The target is a bacterial DUF2171 domain-containing protein, possibly a single domain of it, and the binder was a 113-residue nanobody.

Target sequence: MATKNFHTVSDEHGGVNVGTKFKMIKDHKEVQGILSEGVEVILDSIVHFPTRYCLKDDIGRIWTVPIHSVIPIPE

Starting nanobody: EVQLVESGGGVVQPGGSLRLSCVASRITVSNVNMAWYRQTPGNQRDWLATIEIDGNKDYADSVKGRFTVSRDNAKNTVYLQMNSLRPEDTALYYCRDLYRDYWGQGTLVTVSS

The site on the target comprises helical residues Ile67 and His68, strand residues Arg52, Tyr53, Ile71 and Pro72, and loop residues His13 to Val16, Ile25, Glu37, Pro50 and Thr51. All mutations were in the nanobody, which is numbered sequentially rather than by an antibody scheme. Every structure and effect below comes from computing and rating a model of the complex, not from measurement.

## Variant 1: Asp54Gly

Asp54Gly, in CDR2, was predicted to bind better than the starting nanobody and became the current lead. The start could not be placed reliably on the target, and Gly54 made no consistent contact, so contacts do not explain the gain. Glycine removes a charge and frees the backbone, either of which might have helped the loop settle.

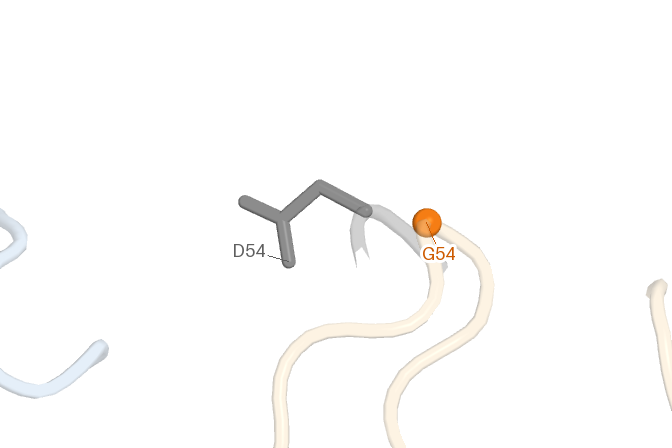
Asp54Gly, with no target residue near enough to draw; close-ups show old side chains in gray, new ones in orange and target residues in blue. Only one of the repeated predictions is pictured each time, with dashes for its possible hydrogen bonds; only those that persist from model to model count as bonds in the text.

## Variant 2: Asn33Met and Asp58Ile

With Asn33Met in CDR1 and Asp58Ile in CDR2, predicted binding was essentially unchanged, and the lead was kept. Asn33 had hydrogen-bonded to target Tyr53 and rested against Ile67, while Asp58 grazed target Pro50. The more hydrophobic variant docked differently, with Met33 against target Asp57 and Ile58 against target Gly38 and Val39. A similar outcome thus concealed a different interface.

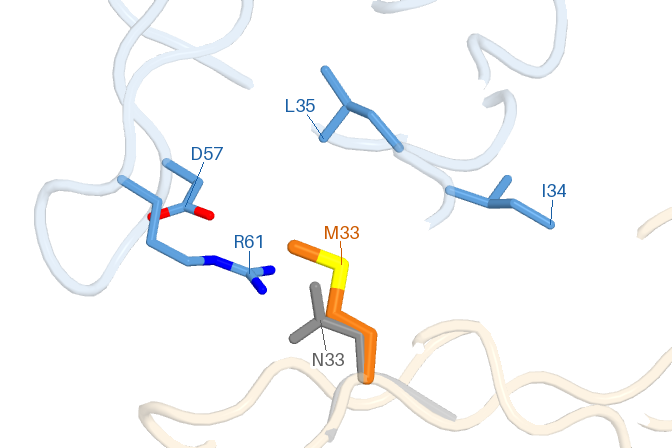
Asn33Met near target Ile34, Leu35, Asp57 and Arg61, with the old binder laid onto the new pose.

## Variant 3: Thr50His and Leu98Arg

Thr50His in CDR2, paired with Leu98Arg in CDR3, came out far behind in the prediction. Thr50 had lain against target Ile67 and Leu98 against target His68, but the variant had no reliable placement. A bulky ring or a long, charged side chain may fit poorly against this helix, though either mutation could have been responsible.

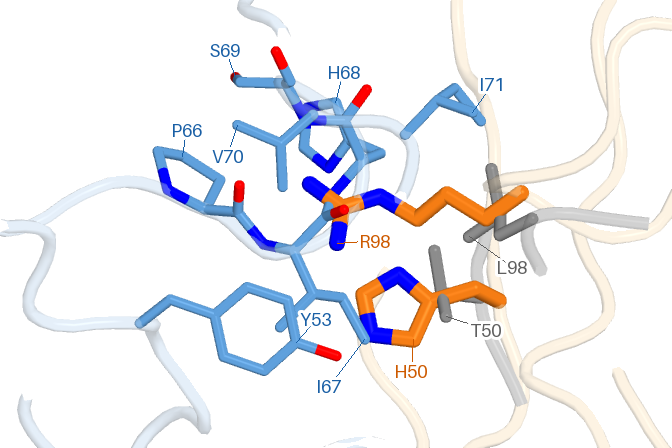
Thr50His and Leu98Arg near target Ile67 and His68, with the variant laid onto the earlier pose.

## Variant 4: Asn31Lys and Ile53Val

Predicted binding was improved by Asn31Lys in CDR1 together with Ile53Val in CDR2, and both were carried forward. Lys31 only brushed target Gly14, as asparagine had. Ile53 had contacted target His13, whereas the smaller valine lay along Asp11, Glu12 and Gly14. Valine may have fitted this loop more closely, or lysine may have complemented its acidic residues.

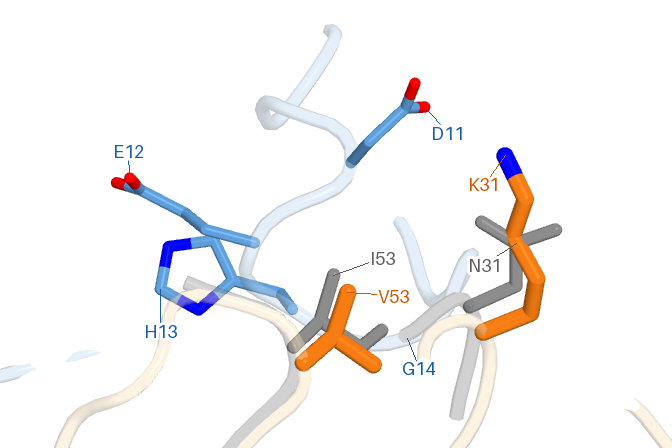
Asn31Lys and Ile53Val beside target Asp11, Glu12, His13 and Gly14.

## Variant 5: Arg96Val and Tyr99Asn

The CDR3 pair Arg96Val and Tyr99Asn was predicted to be very harmful. In the current lead, Arg96 lightly touched target Ile25 and His68, and Tyr99 leaned on target Pro72. Both replacements were shorter, and the docking became uncertain, perhaps because CDR3 had less surface to offer.

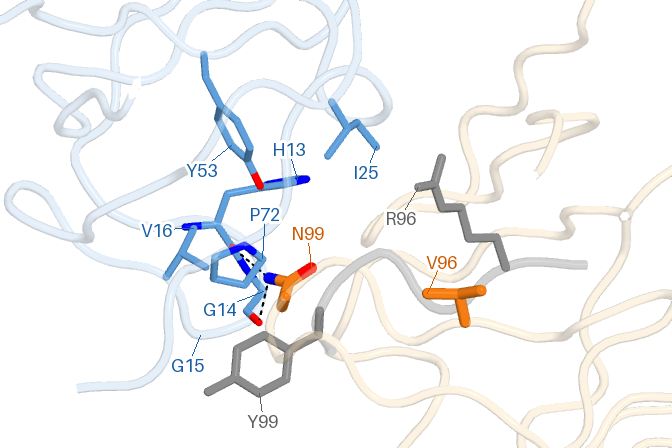
Arg96Val and Tyr99Asn near target His13 to Val16, Ile25 and Pro72.

## Variant 6: Glu52Tyr and Tyr99His

Combining Glu52Tyr in CDR2 with Tyr99His in CDR3 had a strongly negative predicted effect. Glu52 had hydrogen-bonded to target Thr51 and nestled against both it and Ile67, while Tyr99 met target Pro72. No dependable complex emerged. Tyrosine may have crowded the space around Thr51, and the smaller, more polar histidine may have been a poorer partner for proline.

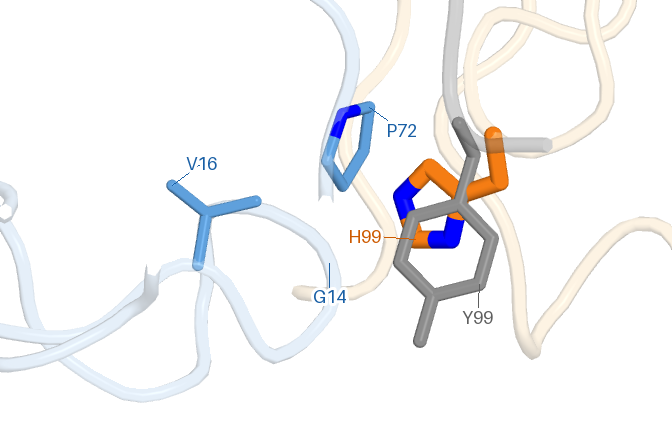
Tyr99His near target Gly14, Val16 and Pro72.

## Variant 7: Glu52Asp and Val53Ile

Together, Glu52Asp and Val53Ile in CDR2 were predicted to be harmless, but they did not displace the current lead. The shorter Asp52 kept the hydrogen bond and packing with target Thr51 while losing Ile67. Ile53 lacked valine's steady contacts with target Asp11, Glu12 and Gly14. CDR1 may have compensated, since Lys31 now met target His13 and Asn33 hydrogen-bonded to target Tyr53.

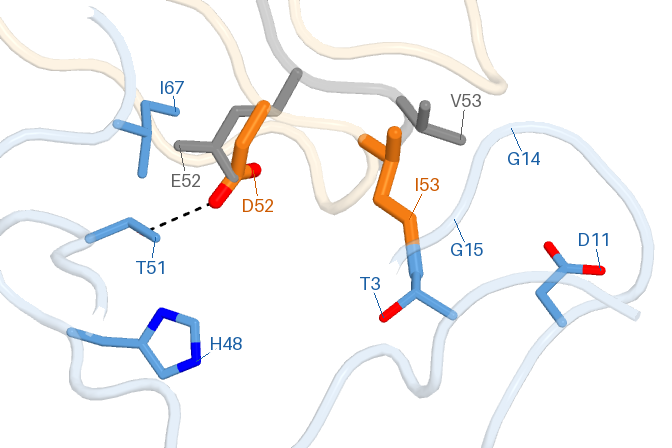
Glu52Asp and Val53Ile near target Asp11, Gly14, Thr51 and Ile67.

## Variant 8: Asp101Glu

Asp101Glu, in CDR3, was predicted to bind worse. Asp101 had sat against target Ile71, and with glutamate the nanobody could no longer be placed with confidence. This lone mutation kept the charge and added one methylene group, suggesting that side-chain length or geometry mattered here.

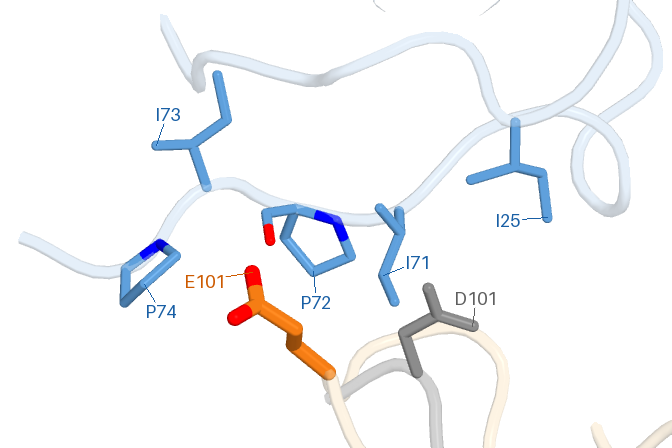
Asp101Glu near target Ile25 and Ile71 to Pro74.

## Variant 9: Arg100Lys and Asp101Ser

Arg100Lys with Asp101Ser, both in CDR3, came out behind in the prediction. Arg100 had no lasting contact, whereas Lys100 skimmed target Ile71 and Pro72, and Ser101 added Pro72 to the existing Ile71 contact. The nanobody shifted, bringing framework Tyr37 to target His68 and framework Gln44 to target Lys26 and Glu37. However, Thr50 and Glu52 left target Ile67, and Glu52 stopped packing against target Thr51. These CDR2 losses probably outweighed the gains.

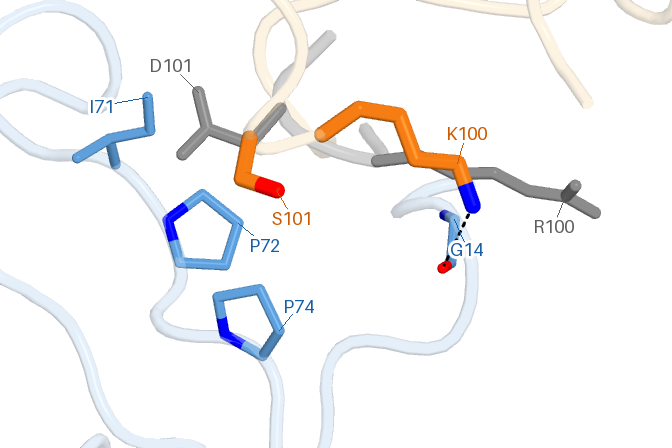
Arg100Lys and Asp101Ser near target Ile71, Pro72 and Pro74, with the old binder laid onto the new pose.

## Variant 10: Asp58Tyr and Tyr99Trp

Predicted binding was greatly reduced by Asp58Tyr in CDR2 and Tyr99Trp in CDR3. Asp58 had rested on target Pro50 and Tyr99 on target Pro72. Aromatic rings often stack well with proline, yet this variant found no convincing position. One or both larger side chains may have exceeded the available room.

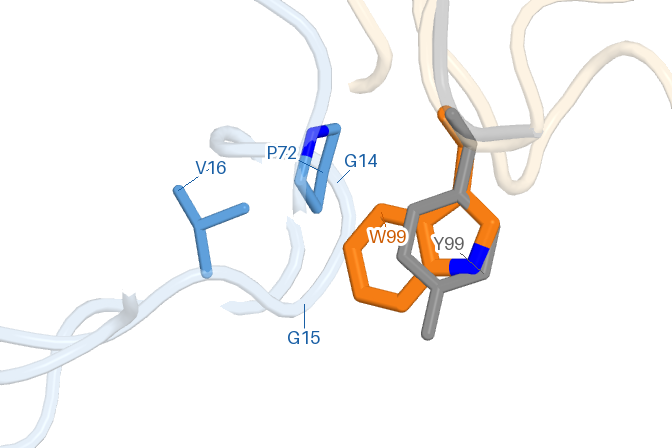
Tyr99Trp near target Gly14 to Val16 and Pro72, with the variant laid onto the earlier pose.

## Variant 11: Asn56Gln and Asp101Met

The predicted effect of Asn56Gln in CDR2 with Asp101Met in CDR3 was negative. Gln56 lost asparagine's faint contact with target Thr51, while Met101 reached beyond target Ile71 to Pro72 and Pro74. Binder Asn33, Gln44 and Arg96 gained hydrogen bonds to target His13, Glu37 and the Val70 backbone, respectively. As in variant 9, though, Thr50 and Glu52 lost their packing against the target, which again seemed to matter more.

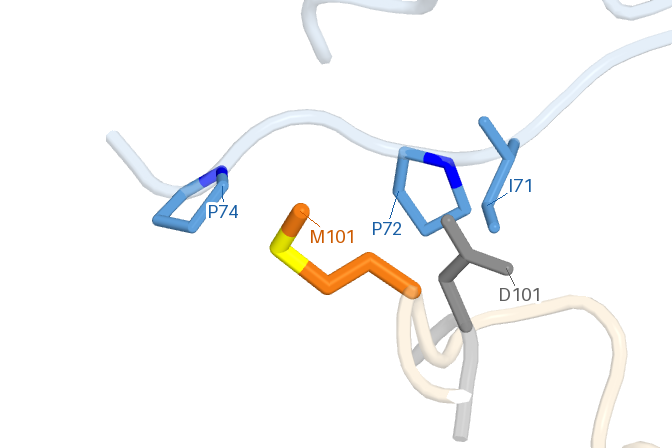
Asp101Met near target Ile71, Pro72 and Pro74, with the old binder laid onto the new pose.

## Variant 12: Asp58Glu and Tyr99Leu

Asp58Glu in CDR2 and Tyr99Leu in CDR3 came out ahead in the prediction, giving a new lead. Where Asp58 had contacted target Pro50, the longer glutamate formed a salt bridge with target Arg52. Leu99 traded tyrosine's contact with target Pro72 for one with Gly15, whose exposed backbone may suit a compact aliphatic group. Binder Arg96 also gained hydrogen bonds to the backbone of target His68 and Val70, and Leu98 met target Ile67. Either mutation, or both, could account for the gain.

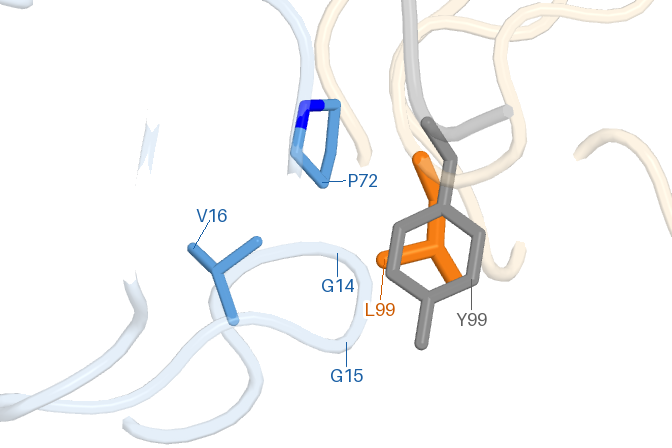
Tyr99Leu near target Gly14, Gly15, Val16 and Pro72.

## Variant 13: Gly54Asp and Arg96Phe

The variant carrying Gly54Asp in CDR2 and Arg96Phe in CDR3 was predicted to bind better and became the current lead. Phe96 gave up arginine's backbone hydrogen bonds and instead pressed against target Ile71, a natural hydrophobic partner. Asp54 brushed target His13, where glycine had no steady contact. New hydrogen bonds joined Asn33 to target His13, Tyr37 to the target His68 backbone and Gln44 to target Glu37. Although the two effects cannot be separated, the return of aspartate suggested that the glycine from variant 1 was dispensable in this setting.

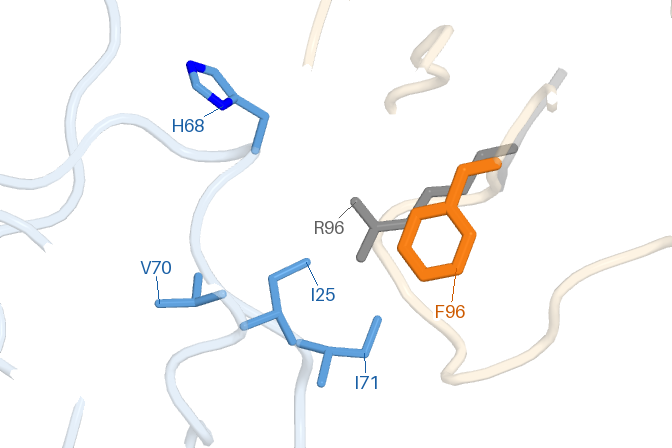
Arg96Phe near target Ile25, His68, Val70 and Ile71.

## Variant 14: Asp54Arg and Asp101Tyr

Asp54Arg in CDR2 plus Asp101Tyr in CDR3 was predicted to bind far worse. Arg54 replaced a glancing contact with target His13 by a salt bridge to Glu12, and Tyr101 covered target Pro72 as well as Ile71. Meanwhile, Glu52 lost its hydrogen bond to target His13 and its contact with Ile67, and Val53 left target Gly14. The larger side chains apparently made their own contacts at the expense of CDR2's fit.

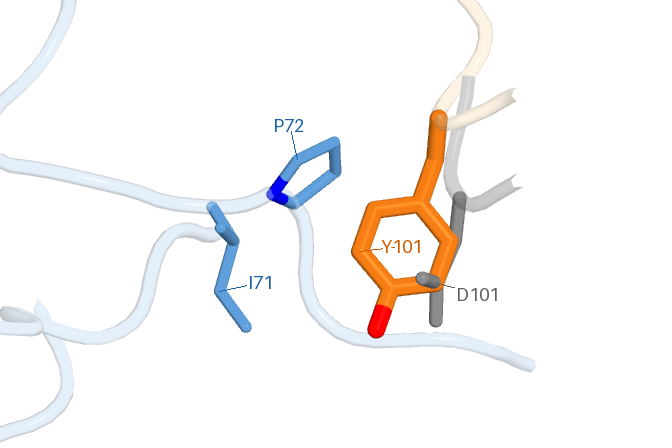
Asp101Tyr near target Ile71 and Pro72, with the old binder laid onto the new pose.

## Variant 15: Lys31Leu and Glu52Ile

With Lys31Leu in CDR1 and Glu52Ile in CDR2, predicted binding was sharply reduced. Lys31 had only skimmed target Gly14 and Gly15, but Glu52 had hydrogen-bonded to target His13 and Thr51 while lying against Thr51 and Ile67. An isoleucine side chain cannot make those bonds, so position 52 is the likelier, though unproven, reason that no reliable docking remained.

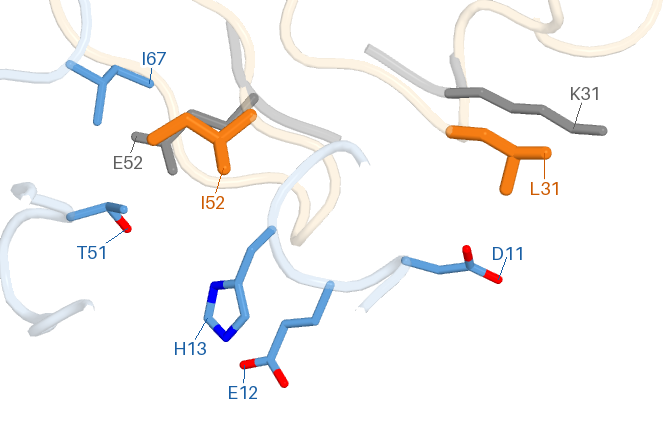
Lys31Leu and Glu52Ile near target Asp11 to His13, Thr51 and Ile67.

## Variant 16: Phe96Val and Asp101Lys

Phe96Val and Asp101Lys, both in CDR3, were predicted to be harmful together. Lys101 still met target Ile71, but Val96, probably too short, lost phenylalanine's contact with it. The framework hydrogen bonds to target His68 and Glu37 disappeared, as did the contact between Thr50 and target Ile67. New contacts from Val53 and Asp54 to target His13, and from Leu99 to target Pro72, apparently did not compensate.

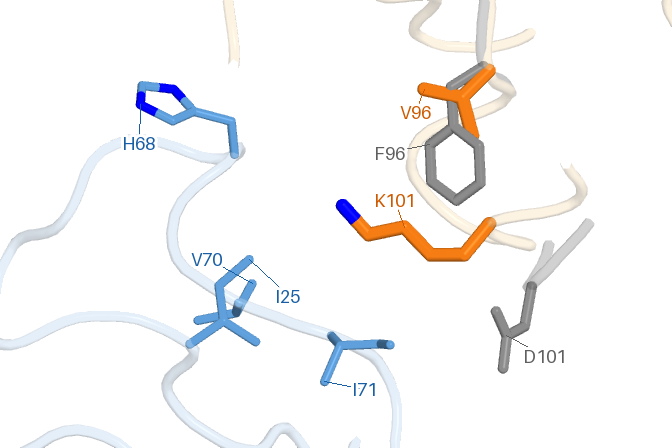
Phe96Val and Asp101Lys near target Ile25, His68, Val70 and Ile71, with the old binder laid onto the new pose.

## Variant 17: Thr50Lys and Asn56Leu

The CDR2 mutations Thr50Lys and Asn56Leu fell far behind in the prediction. Thr50 had lain against target Ile67, Asn56 had grazed target Thr51, and the variant could not be docked with confidence. As in variant 3, a larger residue at position 50 may have lacked room, although it was never tested alone.

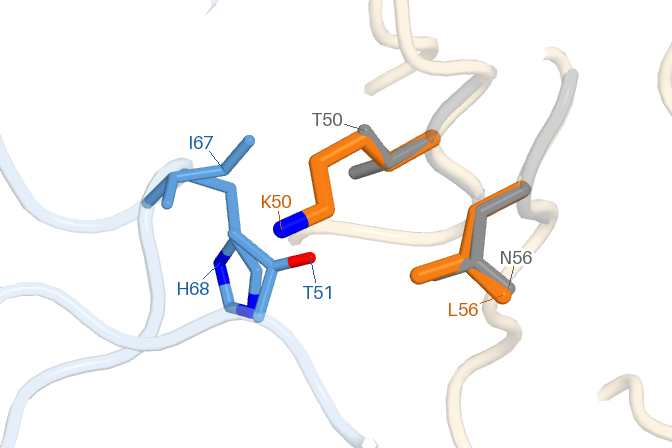
Thr50Lys and Asn56Leu near target Thr51, Ile67 and His68, with the variant laid onto the earlier pose.

## What the predictions favor

Variant 13 was the best design overall, differing from the start by Asn31Lys, Ile53Val, Asp58Glu, Arg96Phe and Tyr99Leu. It was predicted to bind far better than the start, with moderate confidence in its modelled interface.

Final nanobody: EVQLVESGGGVVQPGGSLRLSCVASRITVSKVNMAWYRQTPGNQRDWLATIEVDGNKEYADSVKGRFTVSRDNAKNTVYLQMNSLRPEDTALYYCFDLLRDYWGQGTLVTVSS

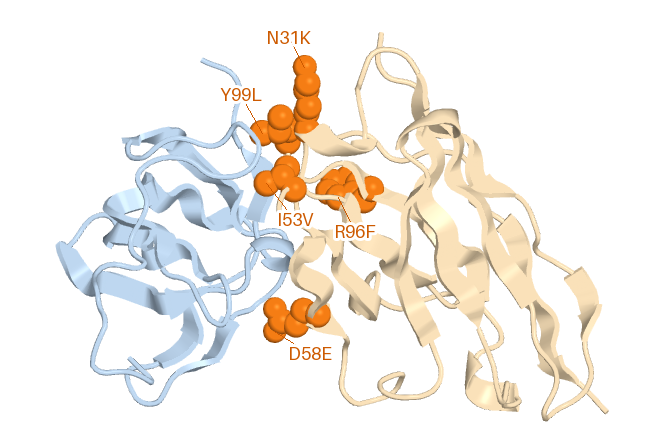
The final complex, with the target in pale blue, the binder in pale orange and side chains that differ from the start as orange spheres.

The predictions favored close packing around target Ile67, supplied by binder Asn33, Thr50, Glu52 and Leu98, with a small residue at position 50. They favored an acid at binder position 52 to hydrogen-bond with target Thr51, and glutamate there also reached His13, as did Asn33. Binder Glu58 was long enough to pair with target Arg52. Aliphatic Val53 and Leu99 suited the target's Gly14 to Val16 loop, while Phe96 and the short Asp101 met target Ile71. From the framework, Trp47 and Tyr37 engaged target His68, and Gln44 bonded to target Glu37.

Since most mutations came in pairs, these preferences are inferences. The predictions argued against bulky or basic residues at binder position 50, tyrosine or isoleucine at 52, valine at 96, asparagine, histidine or tryptophan at 99, and every tested replacement of Asp101. Above all, they disfavored gaining contacts at the edge of the site while loosening CDR2 from target Thr51 and Ile67.